Mutations in a minibinder designed against SsgD

The target is the SsgD protein, with the sequence: MSAVFDHPVTARLIAEPPATRELSAVLRYDDADPLAVRIVFPADASLDGAEVAWAFARELLDAGLHGPAGEGDVHVWPRDGSRTVIELLSKEGVAVVEFDSGDLRSFLLRSYDAVAAGQEHGETDVEMGLAALLRGV

The starting binder is: NKNFEMLKKIFEYYYERSVREKTPQPLNMIYSALKIKFKKSEELRKMIDDLYDYFRKKVDKALQ

Co-folded model of the target and the binder:
Amino acid sequence: MSAVFDHPVTARLIAEPPATRELSAVLRYDDADPLAVRIVFPADASLDGAEVAWAFARELLDAGLHGPAGEGDVHVWPRDGSRTVIELLSKEGVAVVEFDSGDLRSFLLRSYDAVAAGQEHGETDVEMGLAALLRGV
Amino acid sequence: NKNFEMLKKIFEYYYERSVREKTPQPLNMIYSALKIKFKKSEELRKMIDDLYDYFRKKVDKALQ
Repeated sequence: MSAVFDHPVTARLIAEPPATRELSAVLRYDDADPLAVRIVFPADASLDGAEVAWAFARELLDAGLHGPAGEGDVHVWPRDGSRTVIELLSKEGVAVVEFDSGDLRSFLLRSYDAVAAGQEHGETDVEMGLAALLRGV
Repeated sequence: NKNFEMLKKIFEYYYERSVREKTPQPLNMIYSALKIKFKKSEELRKMIDDLYDYFRKKVDKALQ
């Protein structure tokens, strides 16, 4: 039995134009993929007119609320006490998107209600092995 | 090395997901999770980087 929930948020895209652009985006958590969170951007925000989802570690989002975090194509850092920035790197370029930190925190709290921090293990052999590796740290 | 073999199996699983889902995002997600979890182990971080580089090239080739 798995649960997926969507958490609507307002995002502000600030990567390219002189004018900042507000978007309706969705934060998504699926307890069948418990280490991951997703940001879903609407089709009218993407370069090729299609809905785009970005997946990255829940722990990265959480860490990014408290200080700069990220290794790879997603970086997260607090801009100030109420705003958080997520930088998304792709072959087409860099997108810089700003969110209300409270919205991200609320989403994380909902995700922890579904699967607690430290309990992000499934039932496959790989997921059990990952849990064992993380516990030995 | 037990850690390397375990990490390799983890990356193989997420590689297969990336190919099936036609996106490098599952692989990128597990890479970021492992790097943030193992901040202090230079040895583990090196293994993770090496495995990511290897499997990311395979994903990119498969998704051409």

All structures and binding effects here are computed estimates that only experiments could confirm.

The first candidate has lysine in place of Asn28 and leucine in place of Phe38, and its predicted binding is weaker than that of the starting binder, which remains the parent sequence. Both positions lie in the binder's second helix, where Asn28 hydrogen-bonds to target Asp73 and Phe38 rests against target Leu133, Leu134 and Val137. The candidate cannot be placed reliably on the target, so its new contacts are unknown, and the effects of the two mutations cannot be separated.

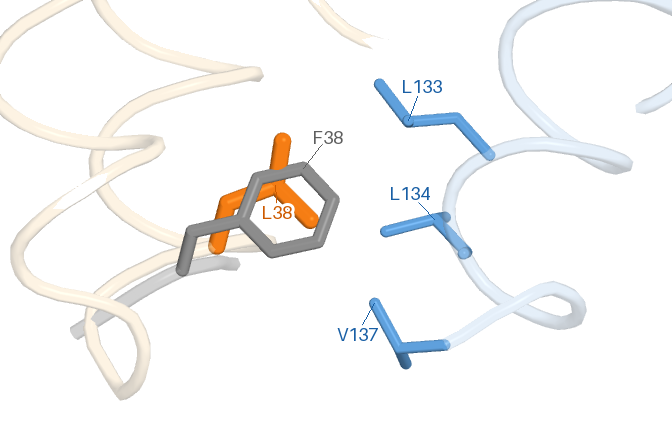
Leucine (orange) in place of binder Phe38 (gray), with target Leu133, Leu134 and Val137 (blue). Dashes in these pictures mark polar contacts in a single prediction; the text goes by what most predictions agree on, which may be fewer bonds.

Carrying arginine in place of Tyr14 and tryptophan in place of Met29, the binder is predicted to bind far worse than the parent sequence. Tyr14, in the first helix, only grazes target Leu35, whereas Met29, in the second, nestles among target Leu35, Ala36, Ala55, Phe56 and Ala57. No dependable complex emerges. A rigid indole may not fit where flexible methionine does, although the added charge could also contribute.

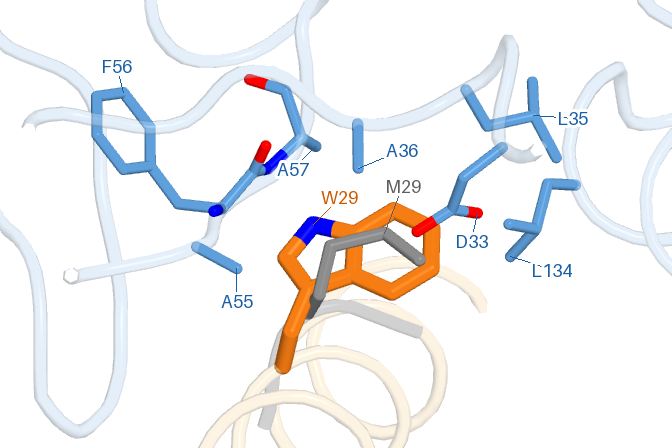
Tryptophan in place of binder Met29, with target Leu35, Ala36, Ala55, Phe56 and Ala57.

Given tyrosine in place of Arg17, the model expects greatly diminished binding. Arg17 reaches from the first helix to form a salt bridge with target Asp33, despite the nearby positive charge of target Arg38. The tyrosine's position is uncertain, but a neutral ring cannot keep that bridge, which suggests that the attraction outweighs the neighboring repulsion.

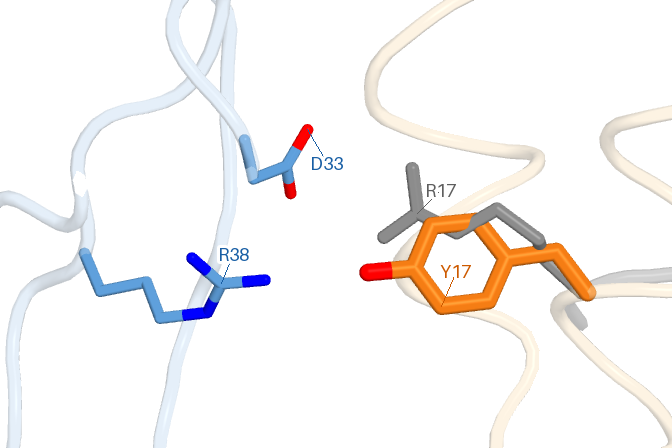
Tyrosine in place of binder Arg17, with target Asp33 and Arg38.

The variant with isoleucine in place of Gln25 has far weaker computed binding than the parent sequence. From the second helix, Gln25 hydrogen-bonds to the backbone of target Ala53 and Ala55 and lies against target Trp54. Isoleucine's side chain cannot form such bonds, a likely cause of the loss, though there is no trustworthy bound structure to confirm it.

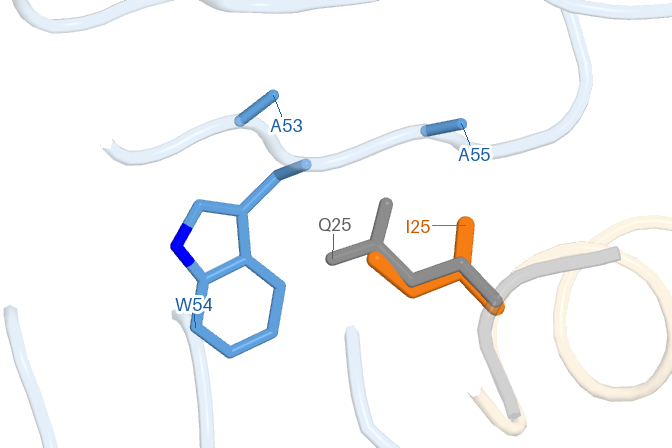
Isoleucine in place of binder Gln25, with target Ala53, Trp54 and Ala55.

With valine in place of Phe38, the binder is predicted to bind much like the parent sequence, and the mutation is not carried forward. Valine keeps the contact with target Val137 but gives up those with Leu133 and Leu134. The large ring therefore seems dispensable, which hints that the lysine was the costlier mutation in the first candidate.

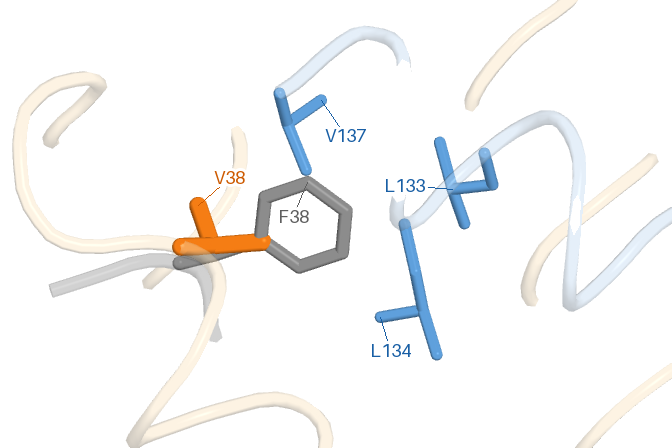
Valine in place of binder Phe38, with target Leu133, Leu134 and Val137.

Given methionine in place of Arg17 and proline in place of Ile36, expected binding falls sharply. In the parent sequence, Arg17 pairs with target Asp33, and Ile36, in the second helix, leans on target Glu59 and Leu60. The candidate's binding mode is unresolved. Methionine removes the charge and proline tends to disrupt helices, so either could be responsible.

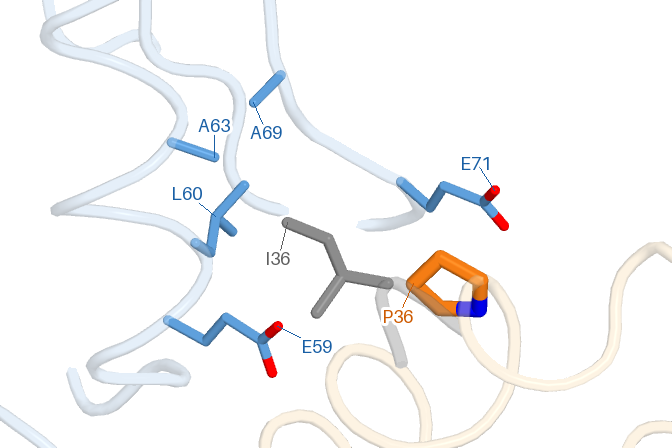
Proline in place of binder Ile36, with target Glu59, Leu60 and Ala63.

A candidate combining tyrosine in place of Ile36 with isoleucine in place of Phe38 has far weaker predicted binding than the parent sequence. It finds no convincing orientation, leaving unclear what becomes of the original contacts around target Leu60 and Val137. Since binder position 38 tolerates the similarly branched valine, crowding by tyrosine is the likelier cause, though that mutation is not tested alone.

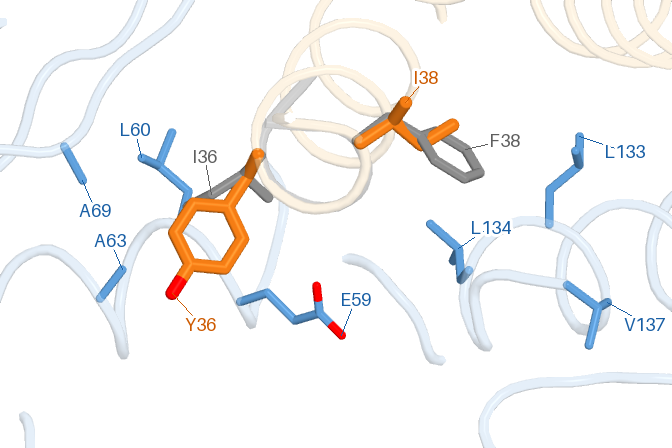
Tyrosine in place of binder Ile36 and isoleucine in place of Phe38, with target Glu59, Leu60, Leu133, Leu134 and Val137.

Carrying glutamate in place of Met6, the binder is predicted to bind far better, and this candidate becomes the parent sequence. Met6, in the first helix, touches target Gly129 and Leu133. Glutamate keeps only the Leu133 contact, while binder Lys37 gains one with target Leu130. These small shifts do not readily explain so large a gain. The position may be exposed enough to water to favor a charged tip.

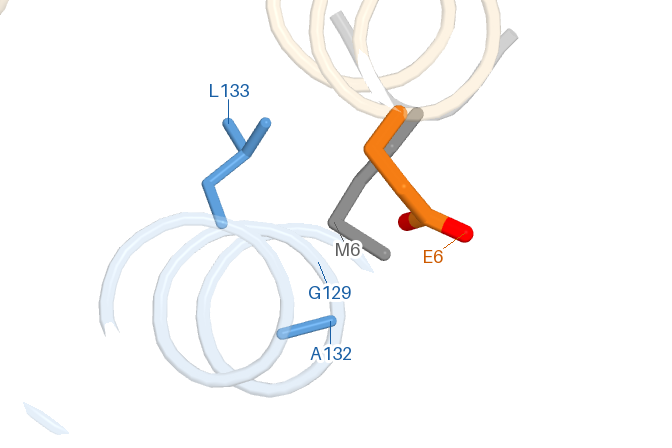
Glutamate in place of binder Met6, with target Gly129, Ala132 and Leu133.

With leucine in place of Tyr14 and arginine in place of Leu44, the model expects much poorer binding. Tyr14 lightly brushes target Leu35 and Val126, and Leu44, in the third helix, meets target Val137. Neither replacement can be located with confidence. Arginine may be ill suited to that nonpolar contact, or the tyrosine may support the binder's own fold.

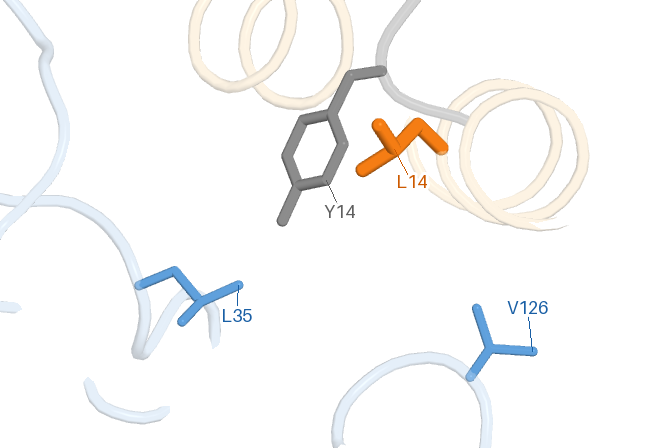
Leucine in place of binder Tyr14, with target Leu35 and Val126.

For the variant with valine in place of Ala33, computed binding is weaker than that of the parent sequence. This second-helix alanine scarcely reaches target Ala57 and Glu59, whereas valine presses against target Leu35 and Ala57. Binder Gln25, Met29 and Ser32 also gain contacts, but Gln25 loses its hold on target Trp54 and its hydrogen bond to Ala55, and binder Asn28 loses its bond to target Asp73. The extra bulk appears to push polar partners out of alignment.

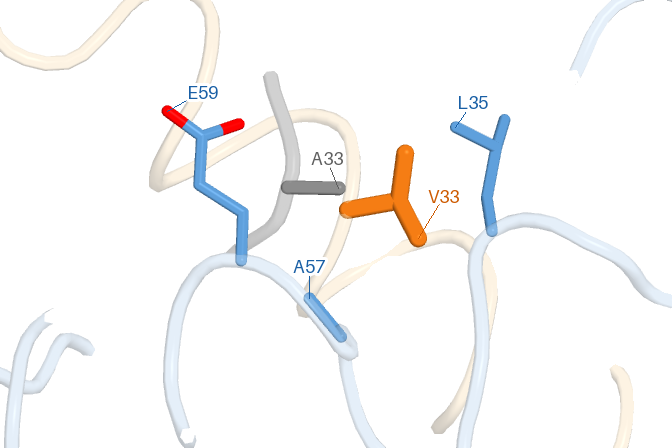
Valine in place of binder Ala33, with target Leu35, Ala57 and Glu59.

Bearing aspartate in place of Ser32 and glycine in place of Lys40, the binder is predicted to bind better, and both mutations enter the parent sequence. Ser32, in the second helix, only skims target Ala57 and Leu60. Aspartate sits against Leu60 and hydrogen-bonds to the backbone of target Glu71 and Gly72, while binder Arg56 gains a salt bridge to target Asp73. Position 40, in a binder loop, has no persistent target contact before or after. The new bonds are a plausible explanation, but glycine could also help by easing the turn.

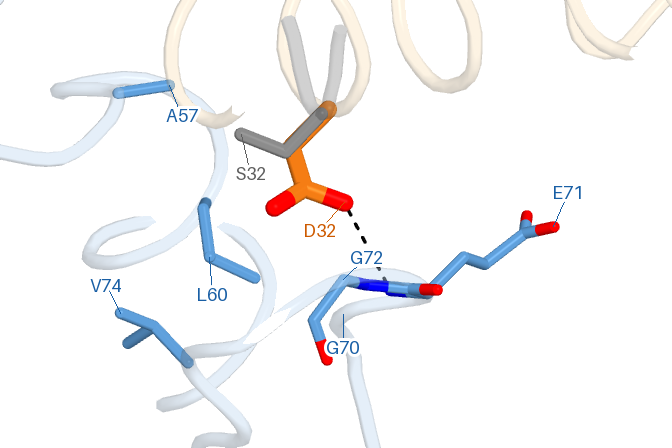
Aspartate in place of binder Ser32, with target Ala57, Leu60, Glu71 and Gly72.

Given glycine in place of Met29, the model expects severely diminished binding and yields no reliable complex. The mutation removes the side chain that covers target Leu35, Ala36, Phe56 and Ala57. Leaving this nonpolar patch unfilled probably accounts for much of the loss, and glycine may also loosen the helix.

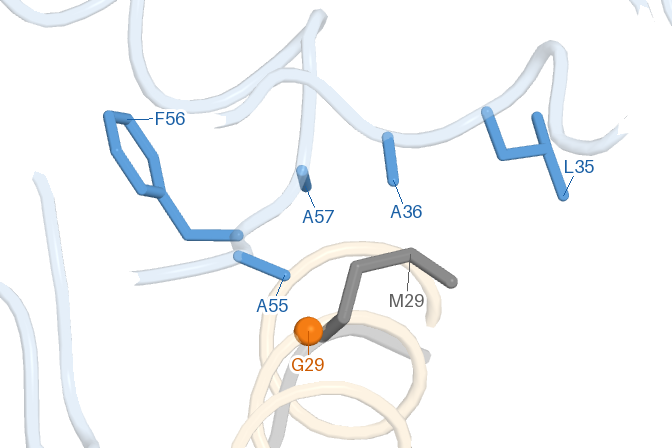
Glycine in place of binder Met29, with target Leu35, Ala36, Phe56 and Ala57.

The candidate with histidine in place of Asp32 and valine in place of Leu44 has far weaker predicted binding than the parent sequence. Histidine touches target Leu60 and Glu71 and keeps the backbone bond to Glu71, but not that to Gly72. Valine lacks leucine's steady contact with target Val137. Binder Tyr31 and Lys35 also disengage from target Glu71, breaking the Lys35 salt bridge. The histidine ring may unsettle the fit against this target loop, though valine could share the blame.

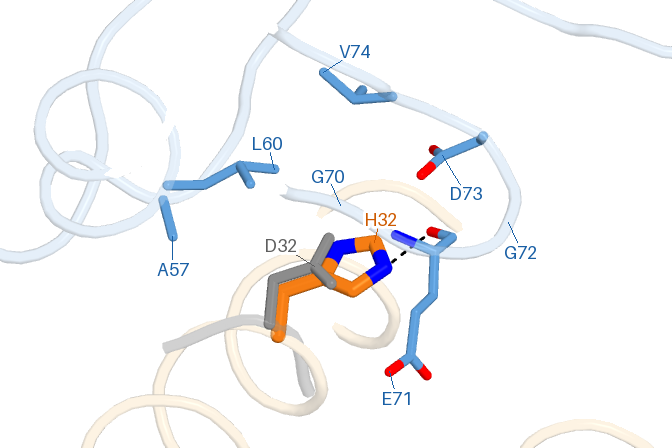
Histidine in place of binder Asp32, with target Leu60, Glu71 and Gly72.

Carrying methionine in place of Ile30, the binder is expected to bind about as well as the parent sequence, which is retained. Both side chains make only glancing contact with target Leu35, so this second-helix position seems to contribute little directly.

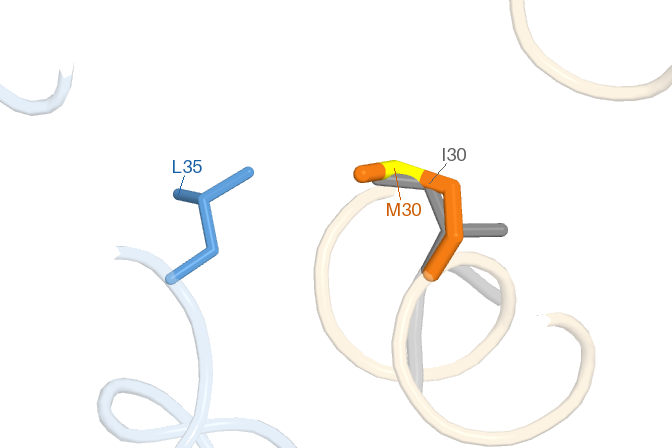
Methionine in place of binder Ile30, with target Leu35.

Given phenylalanine in place of Tyr31 and glutamate in place of Asp32, the model expects improved binding, and the pair is carried forward. Phenylalanine, lacking tyrosine's hydroxyl, keeps the contact with target Glu71 and adds Gly72. The longer glutamate stays against target Leu60 but bonds to the backbone of Ala57 instead of Glu71 and Gly72. Binder Asn28 shifts its hydrogen bond from the side chain of target Asp73 to its backbone. The two neighbors may fit better together, but neither can be credited alone.

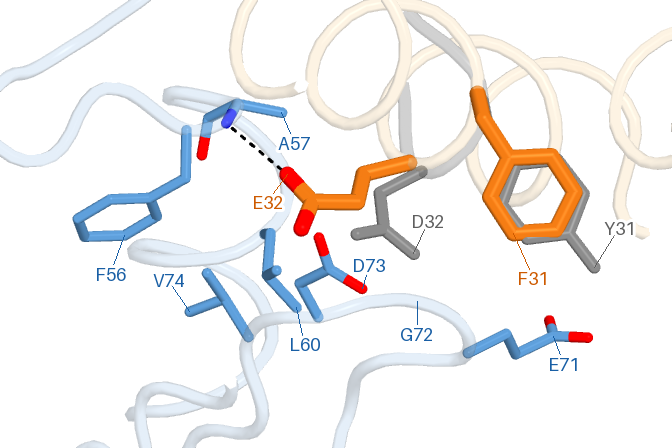
Phenylalanine in place of binder Tyr31 and glutamate in place of Asp32, with target Ala57, Leu60, Glu71, Gly72 and Asp73.

For the variant with valine in place of Glu32, predicted binding is weaker than that of the parent sequence. Valine contacts target Leu60 and Glu71 but cannot accept the hydrogen bond from Ala57. Binder Gln25 loses its bond to target Ala53, binder Phe31 leaves target Gly72, and binder Asn28 returns to the side chain of target Asp73. Nonpolar contact alone appears a poor substitute for a carboxylate that engages the backbone.

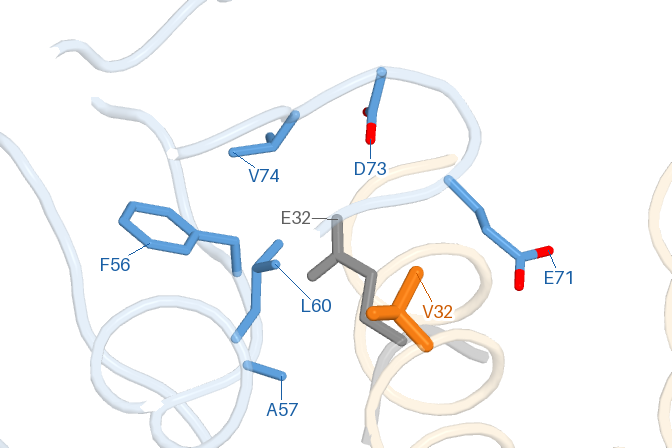
Valine in place of binder Glu32, with target Ala57, Leu60 and Glu71.

With valine in place of Asn3 and methionine in place of Glu6, the binder is predicted to bind far worse than the parent sequence. Valine loses the contact that Asn3, in the first helix, makes with target Leu133, while methionine again touches target Gly129 and Leu133. Binder Glu32 moves its backbone bond from target Ala57 to Glu71, and binder Phe31 loses target Gly72. The result agrees with the earlier preference for glutamate at position 6, although valine may add to the loss.

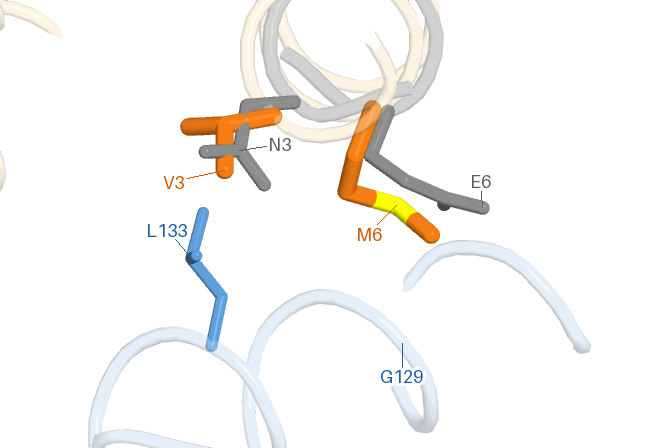
Valine in place of binder Asn3 and methionine in place of Glu6, with target Gly129 and Leu133.

The best design overall carries Glu6, Phe31, Glu32 and Gly40 and is predicted to bind far better than the starting binder, with a confidently modelled interface. Its sequence is: NKNFEELKKIFEYYYERSVREKTPQPLNMIFEALKIKFKGSEELRKMIDDLYDYFRKKVDKALQ

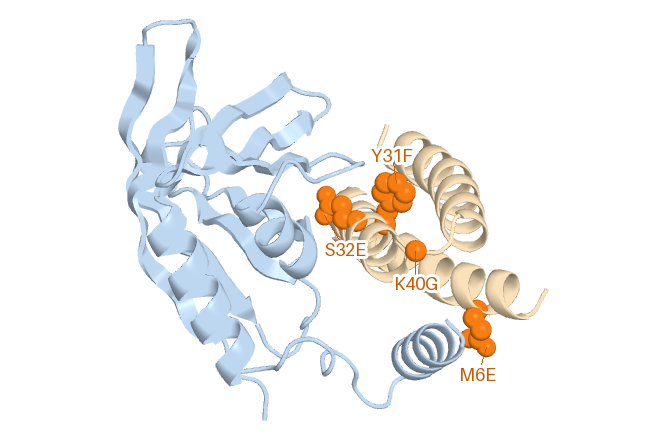
The final complex, with the target in pale blue, the binder in pale orange and the side chains that differ from the start as orange spheres.

The predictions favor a binder whose second helix combines nonpolar fit with hydrogen bonds to the target's backbone. That means a flexible hydrophobic methionine at position 29 over target Leu35, Ala36, Phe56 and Ala57, a glutamine at 25 for target Ala53 and Ala55, and a carboxylate at 32, best as glutamate beside Phe31. Binder Asn28 and Ile36 meet target Asp73 and Leu60 respectively, though neither is varied alone. In the first helix, Leu7, Ile10 and Tyr13 cover target Val126, Leu130 and Leu133, and glutamate is strongly preferred to methionine at position 6.

Positive side chains complement the target's acidic residues. The clearest case is binder Arg17 with target Asp33, and further modelled bridges join binder Lys37 to target Glu59, binder Lys35 and Arg45 to target Glu71, and binder Arg56 to target Asp73. The binder tolerates methionine at position 30 and valine at 38. The predictions disfavor removing the charge at 17 or the side chain at 29, putting branched nonpolar residues at 25 or 32, and adding bulk at 33. Tryptophan at 29, histidine at 32, proline or tyrosine at 36, and replacements of Tyr14 or Leu44 also look unfavorable, though that evidence comes only from paired mutations.